The target is a Fibrobacter succinogenes major paralogous domain-containing protein from Reichenbachiella.

Target sequence: MKAVLTLFVTILISTPQLYAQETNGIFFDPRDGQEYETVFIELELEGGVSITKEWMAQNLNYASEGSYCYNNYEEYCDTFGRLYTWAGALEACPAGWHMTVDAEWEAMTNKHGGKKSAGATFKEGGESGLNLLMAGFGEPNGAYIDVGVNGYYWKRKNLNDQAPGLITIHNGVDYFTDDHINASHRNSIRCVRND

Starting nanobody, with residues numbered sequentially along the chain: QVQLQESGGGLVQAGGSLRLSCAASGSIASFNSVGWYRQAPGKQREFVAISLKSPPIYAGSVKGRFTISRDNAKNTVYLQMNSLEPEDTAVYYCNVQRKRRRYWGQGTQVTVSA

Computed backbone of the complex, before any changes:
Amino acid sequence: MKAVLTLFVTILISTPQLYAQETNGIFFDPRDGQEYETVFIELELEGGVSITKEWMAQNLNYASEGSYCYNNYEEYCDTFGRLYTWAGALEACPAGWHMTVDAEWEAMTNKHGGKKSAGATFKEGGESGLNLLMAGFGEPNGAYIDVGVNGYYWKRKNLNDQAPGLITIHNGVDYFTDDHINASHRNSIRCVRND
Amino acid sequence: QVQLQESGGGLVQAGGSLRLSCAASGSIASFNSVGWYRQAPGKQREFVAISLKSPPIYAGSVKGRFTISRDNAKNTVYLQMNSLEPEDTAVYYCNVQRKRRRYWGQGTQVTVSA
């Protein structure tokens, strides 16, 4: 009976400890006053350097040119954040933040067990704390597809590259994929605080 | 701060039904969304259903079998689960969103025997 729990917690866990712990923060976007929960994650980046990165733990929801709500319902934006064309996405993260880059995703992937399993940890309620949502995507013709099925997240190769990249997560499976990229599609954004 | 308590889990044979409940502190009418997630043994948590002001959204594996609903007067969210299969065995968690923050319950175990 009890010994099970004592063990913990699942033991939890741990990391190290009694409570599952990721350090969390809150960011208020000065452009529109919206708040975003954030998570601080220690990552080992290229070159073996460990650094703590602050990630938004929610999809960006800043209303700007090139941004849309799924099926044009505002409540979808309230829940899933907005979907952005690539052109809109390039300028969407607030000052002091950037759209995710390959090195960040690679480090997260390595931290969470590699490409075949890390995607499960990235999803809502997963161990990574990113809480990626299955927000679907939008097409230029105004169709919206895959809410509850897949989440599609813009990324850049690096901060100096403006070519679009994409990470796709899938409900019910442990992996994530790099998918075919259409810059006119409307996809989600996660922002990371600049170093 | 929102507190959530799930109930209604248990052991059921394949083909059976259960109704899960999630009691919330505070008014559920004020939440942006309410939803259910589940975590099977050895797997990460996965989306099951979410209720918005628009029509609910369901994971493909449960669509047509599960129904999410709310009772605002009782501050309670429900998940009606019909035609249960052994693959539905998991701990089921209630989740709500209020003002951009998400809150989780502690979960209730559902076990579906063949």

Every structure and every outcome described here is computed by a structure prediction model, and none has been tested by experiment.

**Step 1: R102K**

The first change replaces Arg102, in CDR3 of the binder, with lysine. R102K comes out ahead of the starting design in the prediction, and it is carried forward as the best design so far. Arg102 lies against the target's Glu124 and forms a salt bridge with it, and Lys102 does both as well. Elsewhere, the binder's Glu46 gains a hydrogen bond to the backbone of the target's Gly172. Keeping the positive charge beside Glu124 probably explains why the change is accepted, but the contacts at this position do not show why lysine should be better than arginine.

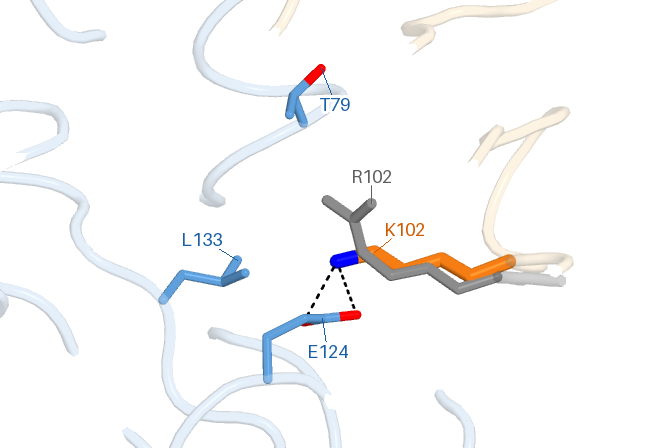
Close-up of R102K, with the old side chain in gray, the new one in orange, and the target's Thr79, Glu124 and Leu133 in blue. In every panel, a dashed line is a polar contact in that particular model; the text follows the consensus of the predictions, so the two can differ.

**Step 2: S33W**

Ser33, in CDR1, becomes tryptophan. S33W is predicted to bind much more weakly, so the R102K design remains the best so far. The original serine only grazes the target's Thr79. With tryptophan in its place, the model does not settle on a dependable placement of the binder, so no new contacts can be read. A likely reason is bulk: a large aromatic side chain may not fit where a small serine makes only light contact.

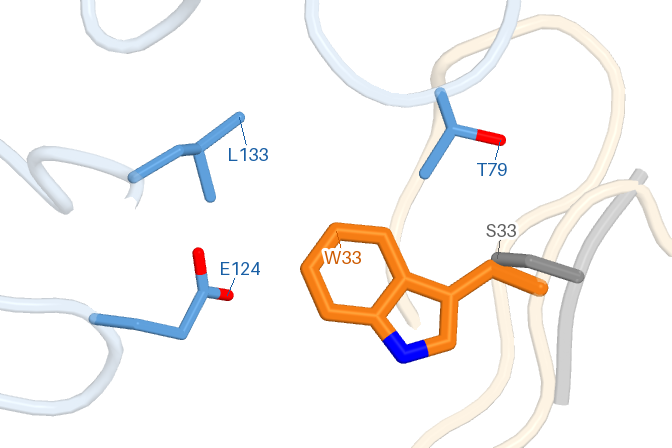
Close-up of S33W, drawn with the target's Thr79, Glu124 and Leu133.

**Step 3: A59P**

This step changes Ala59, at the far end of CDR2, to proline. The change is predicted to weaken binding, and the best design so far is kept. Both the alanine and the proline touch the target's Gly148 and Asn171 only lightly, so the direct contact hardly differs. The losses are nearby: Glu46 gives up its hydrogen bond to the backbone of Gly172, and the backbone of the binder's Phe47 no longer hydrogen-bonds to Asn171. Proline's stiffness may disturb the neighboring chain, though the contacts alone do not prove it.

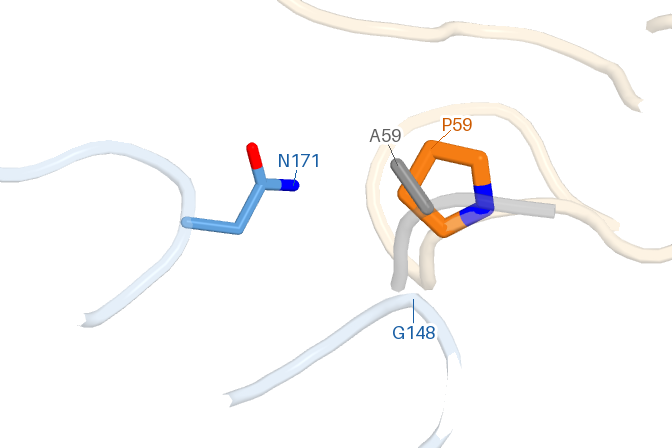
Close-up of A59P, drawn with the target's Gly148 and Asn171.

**Step 4: S33R**

Here Ser33 is changed again, this time to arginine. S33R falls behind the best design so far in the prediction and is not kept. Where serine grazes Thr79, Arg33 rests firmly against it and forms a salt bridge with the target's Glu124. Two hydrogen bonds also appear, from Gln44 to Glu127 and from Ser54 to Tyr76. In exchange, Glu46 loses its bond to Gly172, and Phe47 loses both its contact with Gly148 and its backbone hydrogen bond to Asn171. The opposite charges suit each other, but the new contacts apparently do not repay what is lost around Phe47.

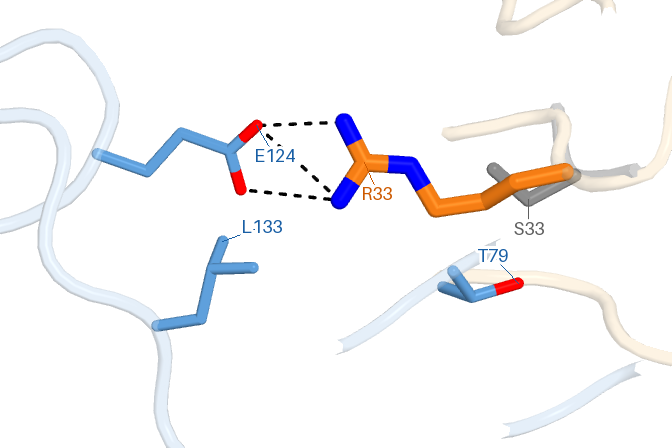
Close-up of S33R, with the old binder laid onto the new pose and the target's Thr79, Glu124 and Leu133 drawn.

**Step 5: I57T**

Ile57, in CDR2, becomes threonine. The change is predicted to bind more weakly, and the best design so far stands. Ile57 sits against the target's Tyr76, Phe80 and Val147, a largely hydrophobic patch, whereas Thr57 keeps only Val147. Some polar contacts arise elsewhere: Asn32 reaches Asp78 and Thr79, and Ser54 hydrogen-bonds to Tyr76. Meanwhile, Arg100 loses its contact with Glu35 and its hydrogen bond to that residue's backbone, and Glu46 loses Gly172. Threonine is smaller and more polar than isoleucine, which probably makes it a poorer match for this greasy surface.

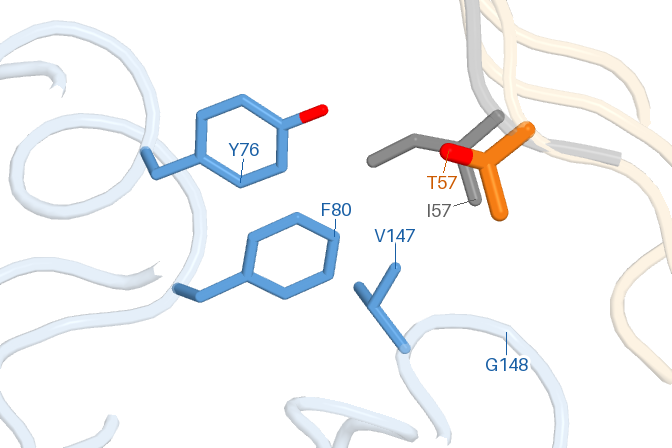
Close-up of I57T, drawn with the target's Tyr76, Phe80, Val147 and Gly148.

**Step 6: R100I**

The next change turns Arg100, in CDR3, into isoleucine. It comes out behind in the prediction, leaving the best design so far unchanged. The side chain of Arg100 hydrogen-bonds to the backbone of the target's Glu35 and Asn59 and lies against Glu35, Tyr36 and Gln58, while its own backbone hydrogen-bonds to Gln58. Ile100 touches Ile26, Glu35, Glu37 and Gln58 but makes none of those hydrogen bonds. The Glu46 bond to Gly172 is lost too. An uncharged, nonpolar side chain is probably a weak substitute for arginine beside two glutamates.

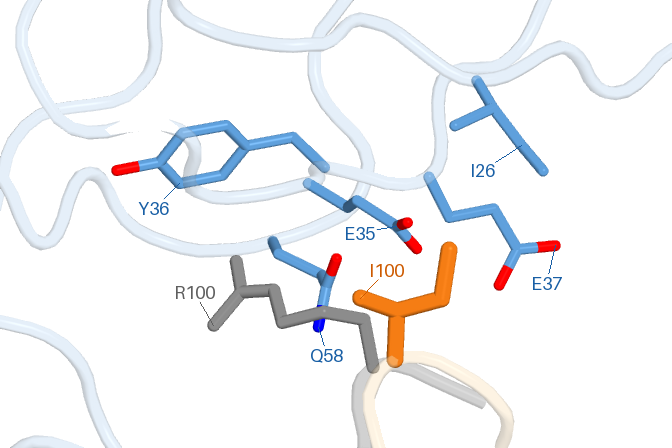
Close-up of R100I, with the old binder laid onto the new pose and the target's Ile26, Glu35, Tyr36, Glu37 and Gln58 drawn.

**Step 7: R100Y**

Position 100 is changed once more, from arginine to tyrosine. R100Y is predicted to be severely damaging, and the best design so far is retained. The hydrogen bonds and contacts that Arg100 makes with Glu35, Tyr36, Gln58 and Asn59 have no readable replacement, because the model finds no placement it trusts for this variant. Tyrosine offers an aromatic ring and a hydroxyl but no positive charge, which may be part of the problem.

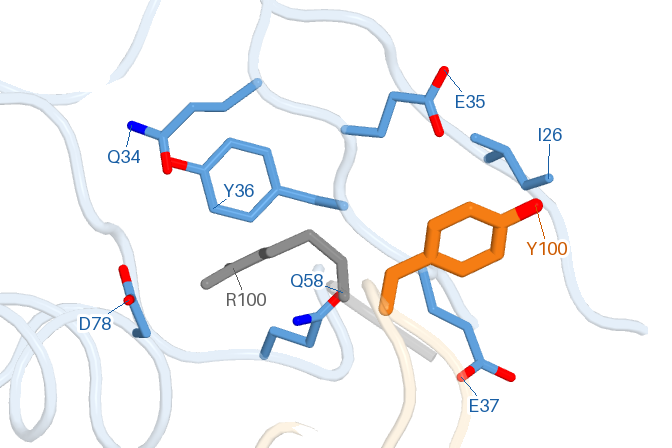
Close-up of R100Y, drawn with the target's Ile26, Gln34, Glu35, Tyr36, Glu37, Gln58 and Asp78.

**Step 8: R100K**

Arg100 now becomes lysine, which preserves the positive charge. Even so, R100K is predicted to bind far more weakly and is set aside. Lys100 hydrogen-bonds to the target's Gln34, and the backbone at position 100 still bonds to Gln58. The side chain's hydrogen bonds to the backbone of Glu35 and Asn59 disappear, as does its contact with Glu35, Tyr36 and Gln58. Glu46 also loses Gly172. Charge alone therefore seems insufficient here; arginine's larger, more versatile hydrogen-bonding group probably matters as well.

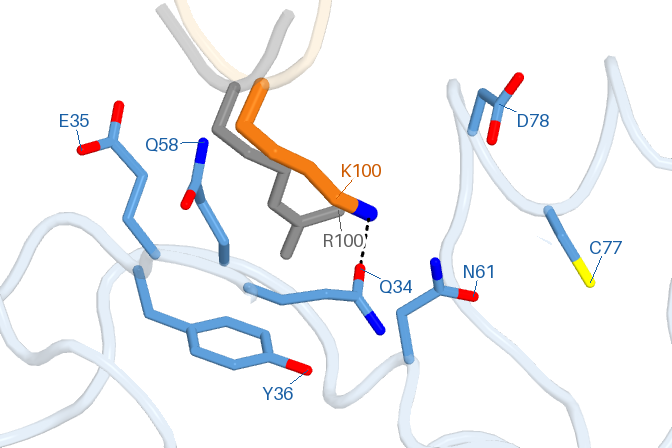
Close-up of R100K, drawn with the target's Gln34, Glu35, Tyr36, Gln58, Asn61, Cys77 and Asp78.

**Step 9: S33Q**

Ser33 is replaced by glutamine. The prediction places this change far behind the best design so far, which is carried on unaltered. Gln33 makes fuller contact with Thr79 than serine does. Against that, Glu46 loses its hydrogen bond to Gly172, and Arg100 no longer rests against Glu35. The extra local contact does not explain so large a drop, and the distant losses account for it only in part.

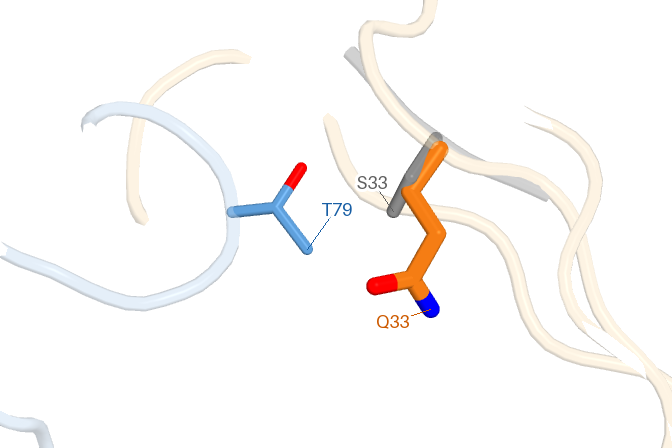
Close-up of S33Q, drawn with the target's Thr79.

**Step 10: A59I**

Ala59 is changed to isoleucine. A59I is predicted to weaken binding and goes no further. The larger side chain presses against Asn171, where alanine only brushes Asn171 and Gly148. Gln44 gains a hydrogen bond to Glu127, and Leu52 gains contact with Phe80. However, Phe47 loses Gly148 and its backbone hydrogen bond to Asn171, and Glu46 loses Gly172. The added bulk may be crowding Phe47 away from its place.

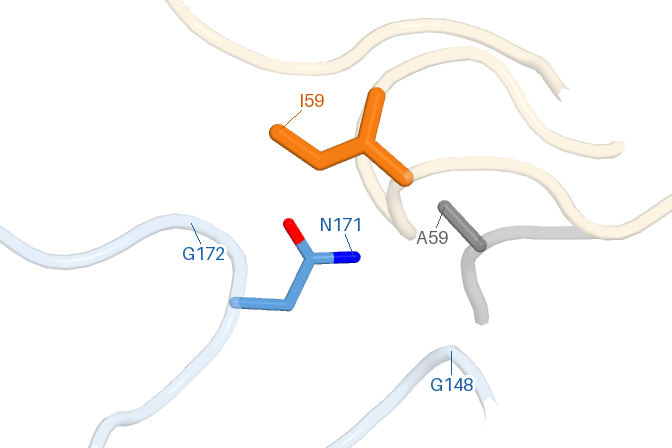
Close-up of A59I, drawn with the target's Gly148, Asn171 and Gly172.

**Step 11: I50S**

In this step Ile50, in CDR2, becomes serine. The change is predicted to bind more weakly than the best design so far, which stays in place. Ile50 touches the target's Thr79 only slightly, and Ser50 has no lasting contact with the target at all. Leu52 gains contact with Glu75, while Glu46 loses its bond to Gly172. The smaller, polar serine gives up hydrophobic surface at the edge of the interface, a plausible though modest reason for the result.

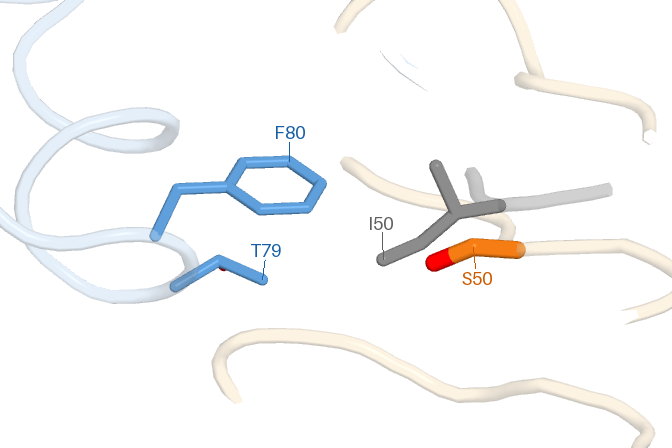
Close-up of I50S, drawn with the target's Thr79 and Phe80.

**Step 12: L52I**

Leu52, in CDR2, is changed to isoleucine. L52I is predicted to strengthen binding by a large margin, and the design carrying both R102K and L52I becomes the best so far. Leu52 lies against the target's Tyr76 and Thr79; Ile52 covers these and also reaches Glu75 and Phe80. Next to it, Lys53 gains a salt bridge with Glu75 and contacts with Tyr73 and Tyr76. Some contacts go: Glu46 to Gly172, the Phe47 backbone bond to Asn171, and Ser54 against Tyr73. The two side chains are equally large and greasy, so the gain probably comes from isoleucine's different shape.

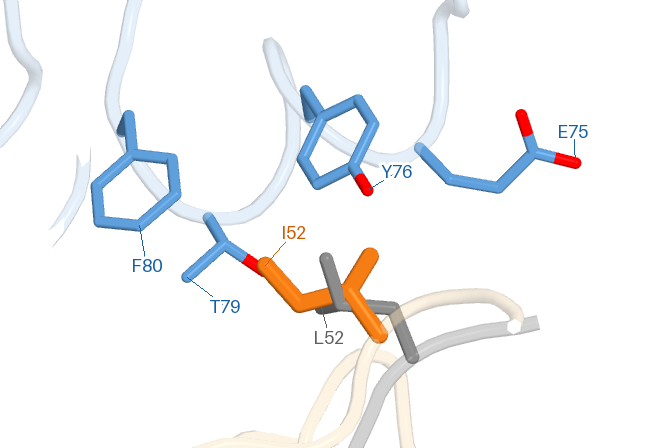
Close-up of L52I, drawn with the target's Glu75, Tyr76, Thr79 and Phe80.

**Step 13: R100D**

Arg100 is exchanged for aspartate, reversing the charge. The change is predicted to be highly damaging, and the best design so far is unchanged. In that design, Arg100 hydrogen-bonds to the backbone of Glu35, rests against Glu35 and Tyr36, and bonds through its own backbone to Gln58. Asp100 keeps only contact with Glu35, now with two negative charges close together. Tyr37 gains a hydrogen bond to Glu124. Repulsion between the like charges is a likely contributor.

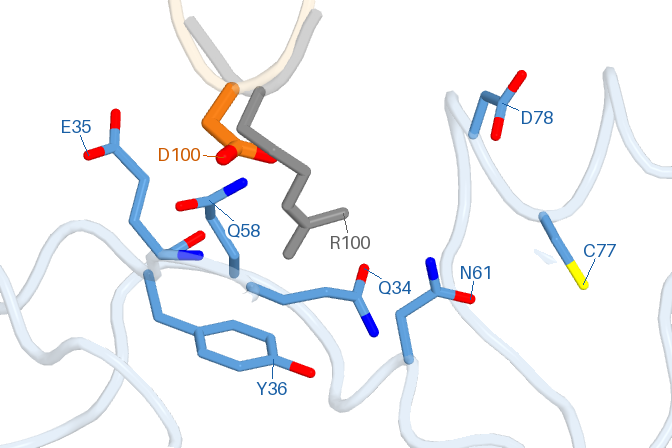
Close-up of R100D, drawn with the target's Gln34, Glu35, Tyr36, Gln58, Asn61, Cys77 and Asp78.

**Step 14: P55G**

Pro55, in CDR2, becomes glycine. P55G comes out ahead in the prediction, and the best design so far now carries R102K, L52I and P55G. Pro55 only skims the target's Tyr76, and Gly55 has no steady contact. The gains are at the adjacent Ser54, which lies against Glu75 and hydrogen-bonds to it through both side chain and backbone. Lys53 loses its salt bridge with Glu75 and its contact with Tyr73, and Ile52 loses Phe80. Glycine is more flexible than proline, which may let Ser54 settle against Glu75.

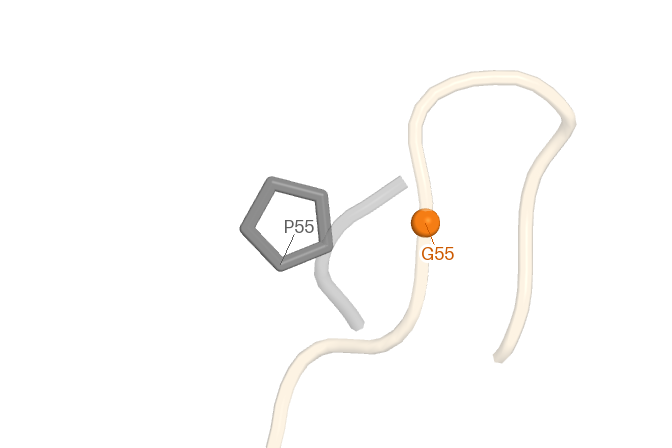
Close-up of P55G, where no target residue lies close enough to be drawn.

**Step 15: I52L**

This change returns Ile52 to leucine in the presence of P55G. It is predicted to weaken binding, so isoleucine stays. Leu52 still lies against Tyr76 and Thr79 but loses Glu75, and Ser54 loses its contact with both Glu75 and Tyr76. The result agrees with the earlier L52I step: in both backgrounds, isoleucine covers more of the helix than leucine and is the predicted preference.

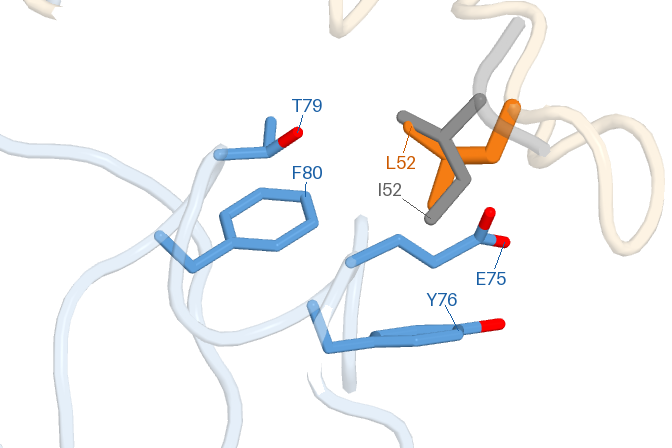
Close-up of I52L, drawn with the target's Glu75, Tyr76, Thr79 and Phe80.

**Step 16: K102Q**

Lys102 becomes glutamine. K102Q falls far behind in the prediction and is dropped. Lys102 holds Glu124 by a salt bridge; Gln102 has only a hydrogen bond to it. Tyr37 gains a hydrogen bond to Glu124, the Phe47 backbone bonds to Asn171, and Ile50 reaches Phe80. Lost are the bond from Gln44 to the backbone of Glu127, Arg45 against Gly125, and Ser54 against Tyr76. Removing the positive charge opposite Glu124 is probably a main cost.

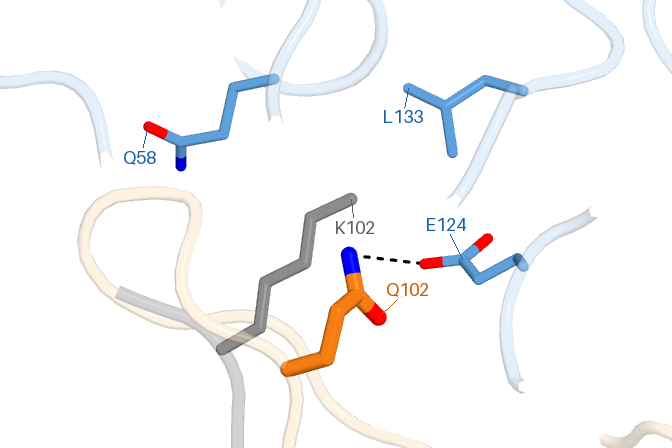
Close-up of K102Q, drawn with the target's Gln58, Glu124 and Leu133.

**Step 17: R100W**

Arg100 is replaced by tryptophan. R100W is predicted to bind much more weakly, and the best design so far holds. Trp100 touches Ile26, Glu35 and Glu37 and hydrogen-bonds to Glu35. It lacks arginine's bond to the backbone of Glu35, its contact with Tyr36, and the backbone bond to Gln58. Arg101 also loses contact with Glu37, although Phe47 and Ile57 gain contacts with Asn171 and Tyr76. A broad aromatic surface evidently does not replace arginine's charge and hydrogen bonds in the model.

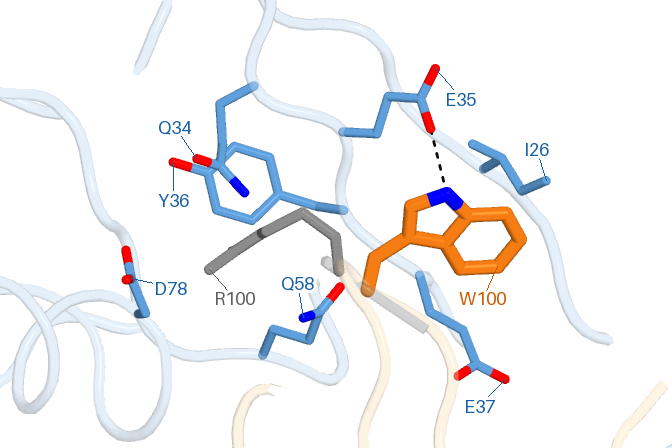
Close-up of R100W, drawn with the target's Ile26, Gln34, Glu35, Tyr36, Glu37, Gln58 and Asp78.

**Step 18: S33D**

Ser33 is changed to aspartate. S33D is predicted to be strongly damaging and is not adopted. Asp33 gains contact with Thr79 and a hydrogen bond to it, and gains also appear at Tyr37, Phe47 and Arg100. Yet Ile52 loses Glu75, and Ser54 loses both its backbone hydrogen bond to Glu75 and its contact with Tyr76. A new negative charge is probably unwelcome near a surface that includes Glu75, Asp78 and Glu124.

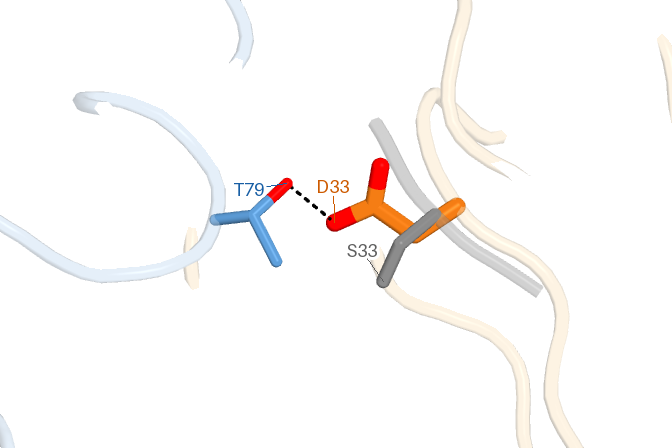
Close-up of S33D, drawn with the target's Thr79.

**The final design**

The overall best design carries R102K, L52I and P55G, and it is predicted to bind far more tightly than the starting nanobody.

Final nanobody sequence: QVQLQESGGGLVQAGGSLRLSCAASGSIASFNSVGWYRQAPGKQREFVAISIKSGPIYAGSVKGRFTISRDNAKNTVYLQMNSLEPEDTAVYYCNVQRKRRKYWGQGTQVTVSA

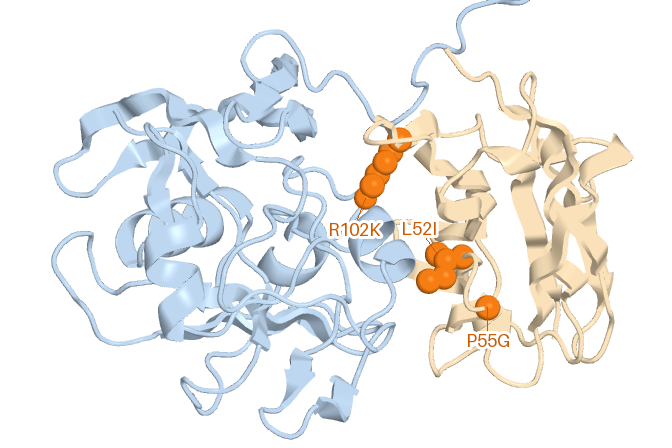
The whole final complex, with the target in pale blue, the binder in pale orange, and the side chains that differ from the start shown as orange spheres.

**What this target wants from a binder**

The predictions favor a binder that places positive charge against the target's acidic residues and a well-shaped hydrophobic side chain against its helix. Position 100 is the most demanding: arginine beside Glu35 is preferred to isoleucine, tyrosine, lysine, aspartate and tryptophan, so neither charge nor greasy surface alone is enough. Position 102 needs a positive charge facing Glu124. Lysine is favored over arginine, for reasons the contacts leave open, and uncharged glutamine does poorly.

In CDR2, position 52 favors isoleucine over leucine against Glu75, Tyr76 and Thr79, a preference seen in both directions. Position 57 favors isoleucine over threonine near Phe80 and Val147, and position 50 favors isoleucine over serine. Glycine is preferred to proline at position 55, perhaps because it helps Ser54 engage Glu75.

Some places are best left small. Serine at position 33 outranks tryptophan, arginine, glutamine and aspartate, even where the replacements gain contacts of their own, and alanine at position 59 outranks proline and isoleucine, both of which come with lost contacts at Phe47. The predictions therefore advise against adding bulk at these two positions, against negative charge near the target's glutamates, and against judging a change by its local contacts alone.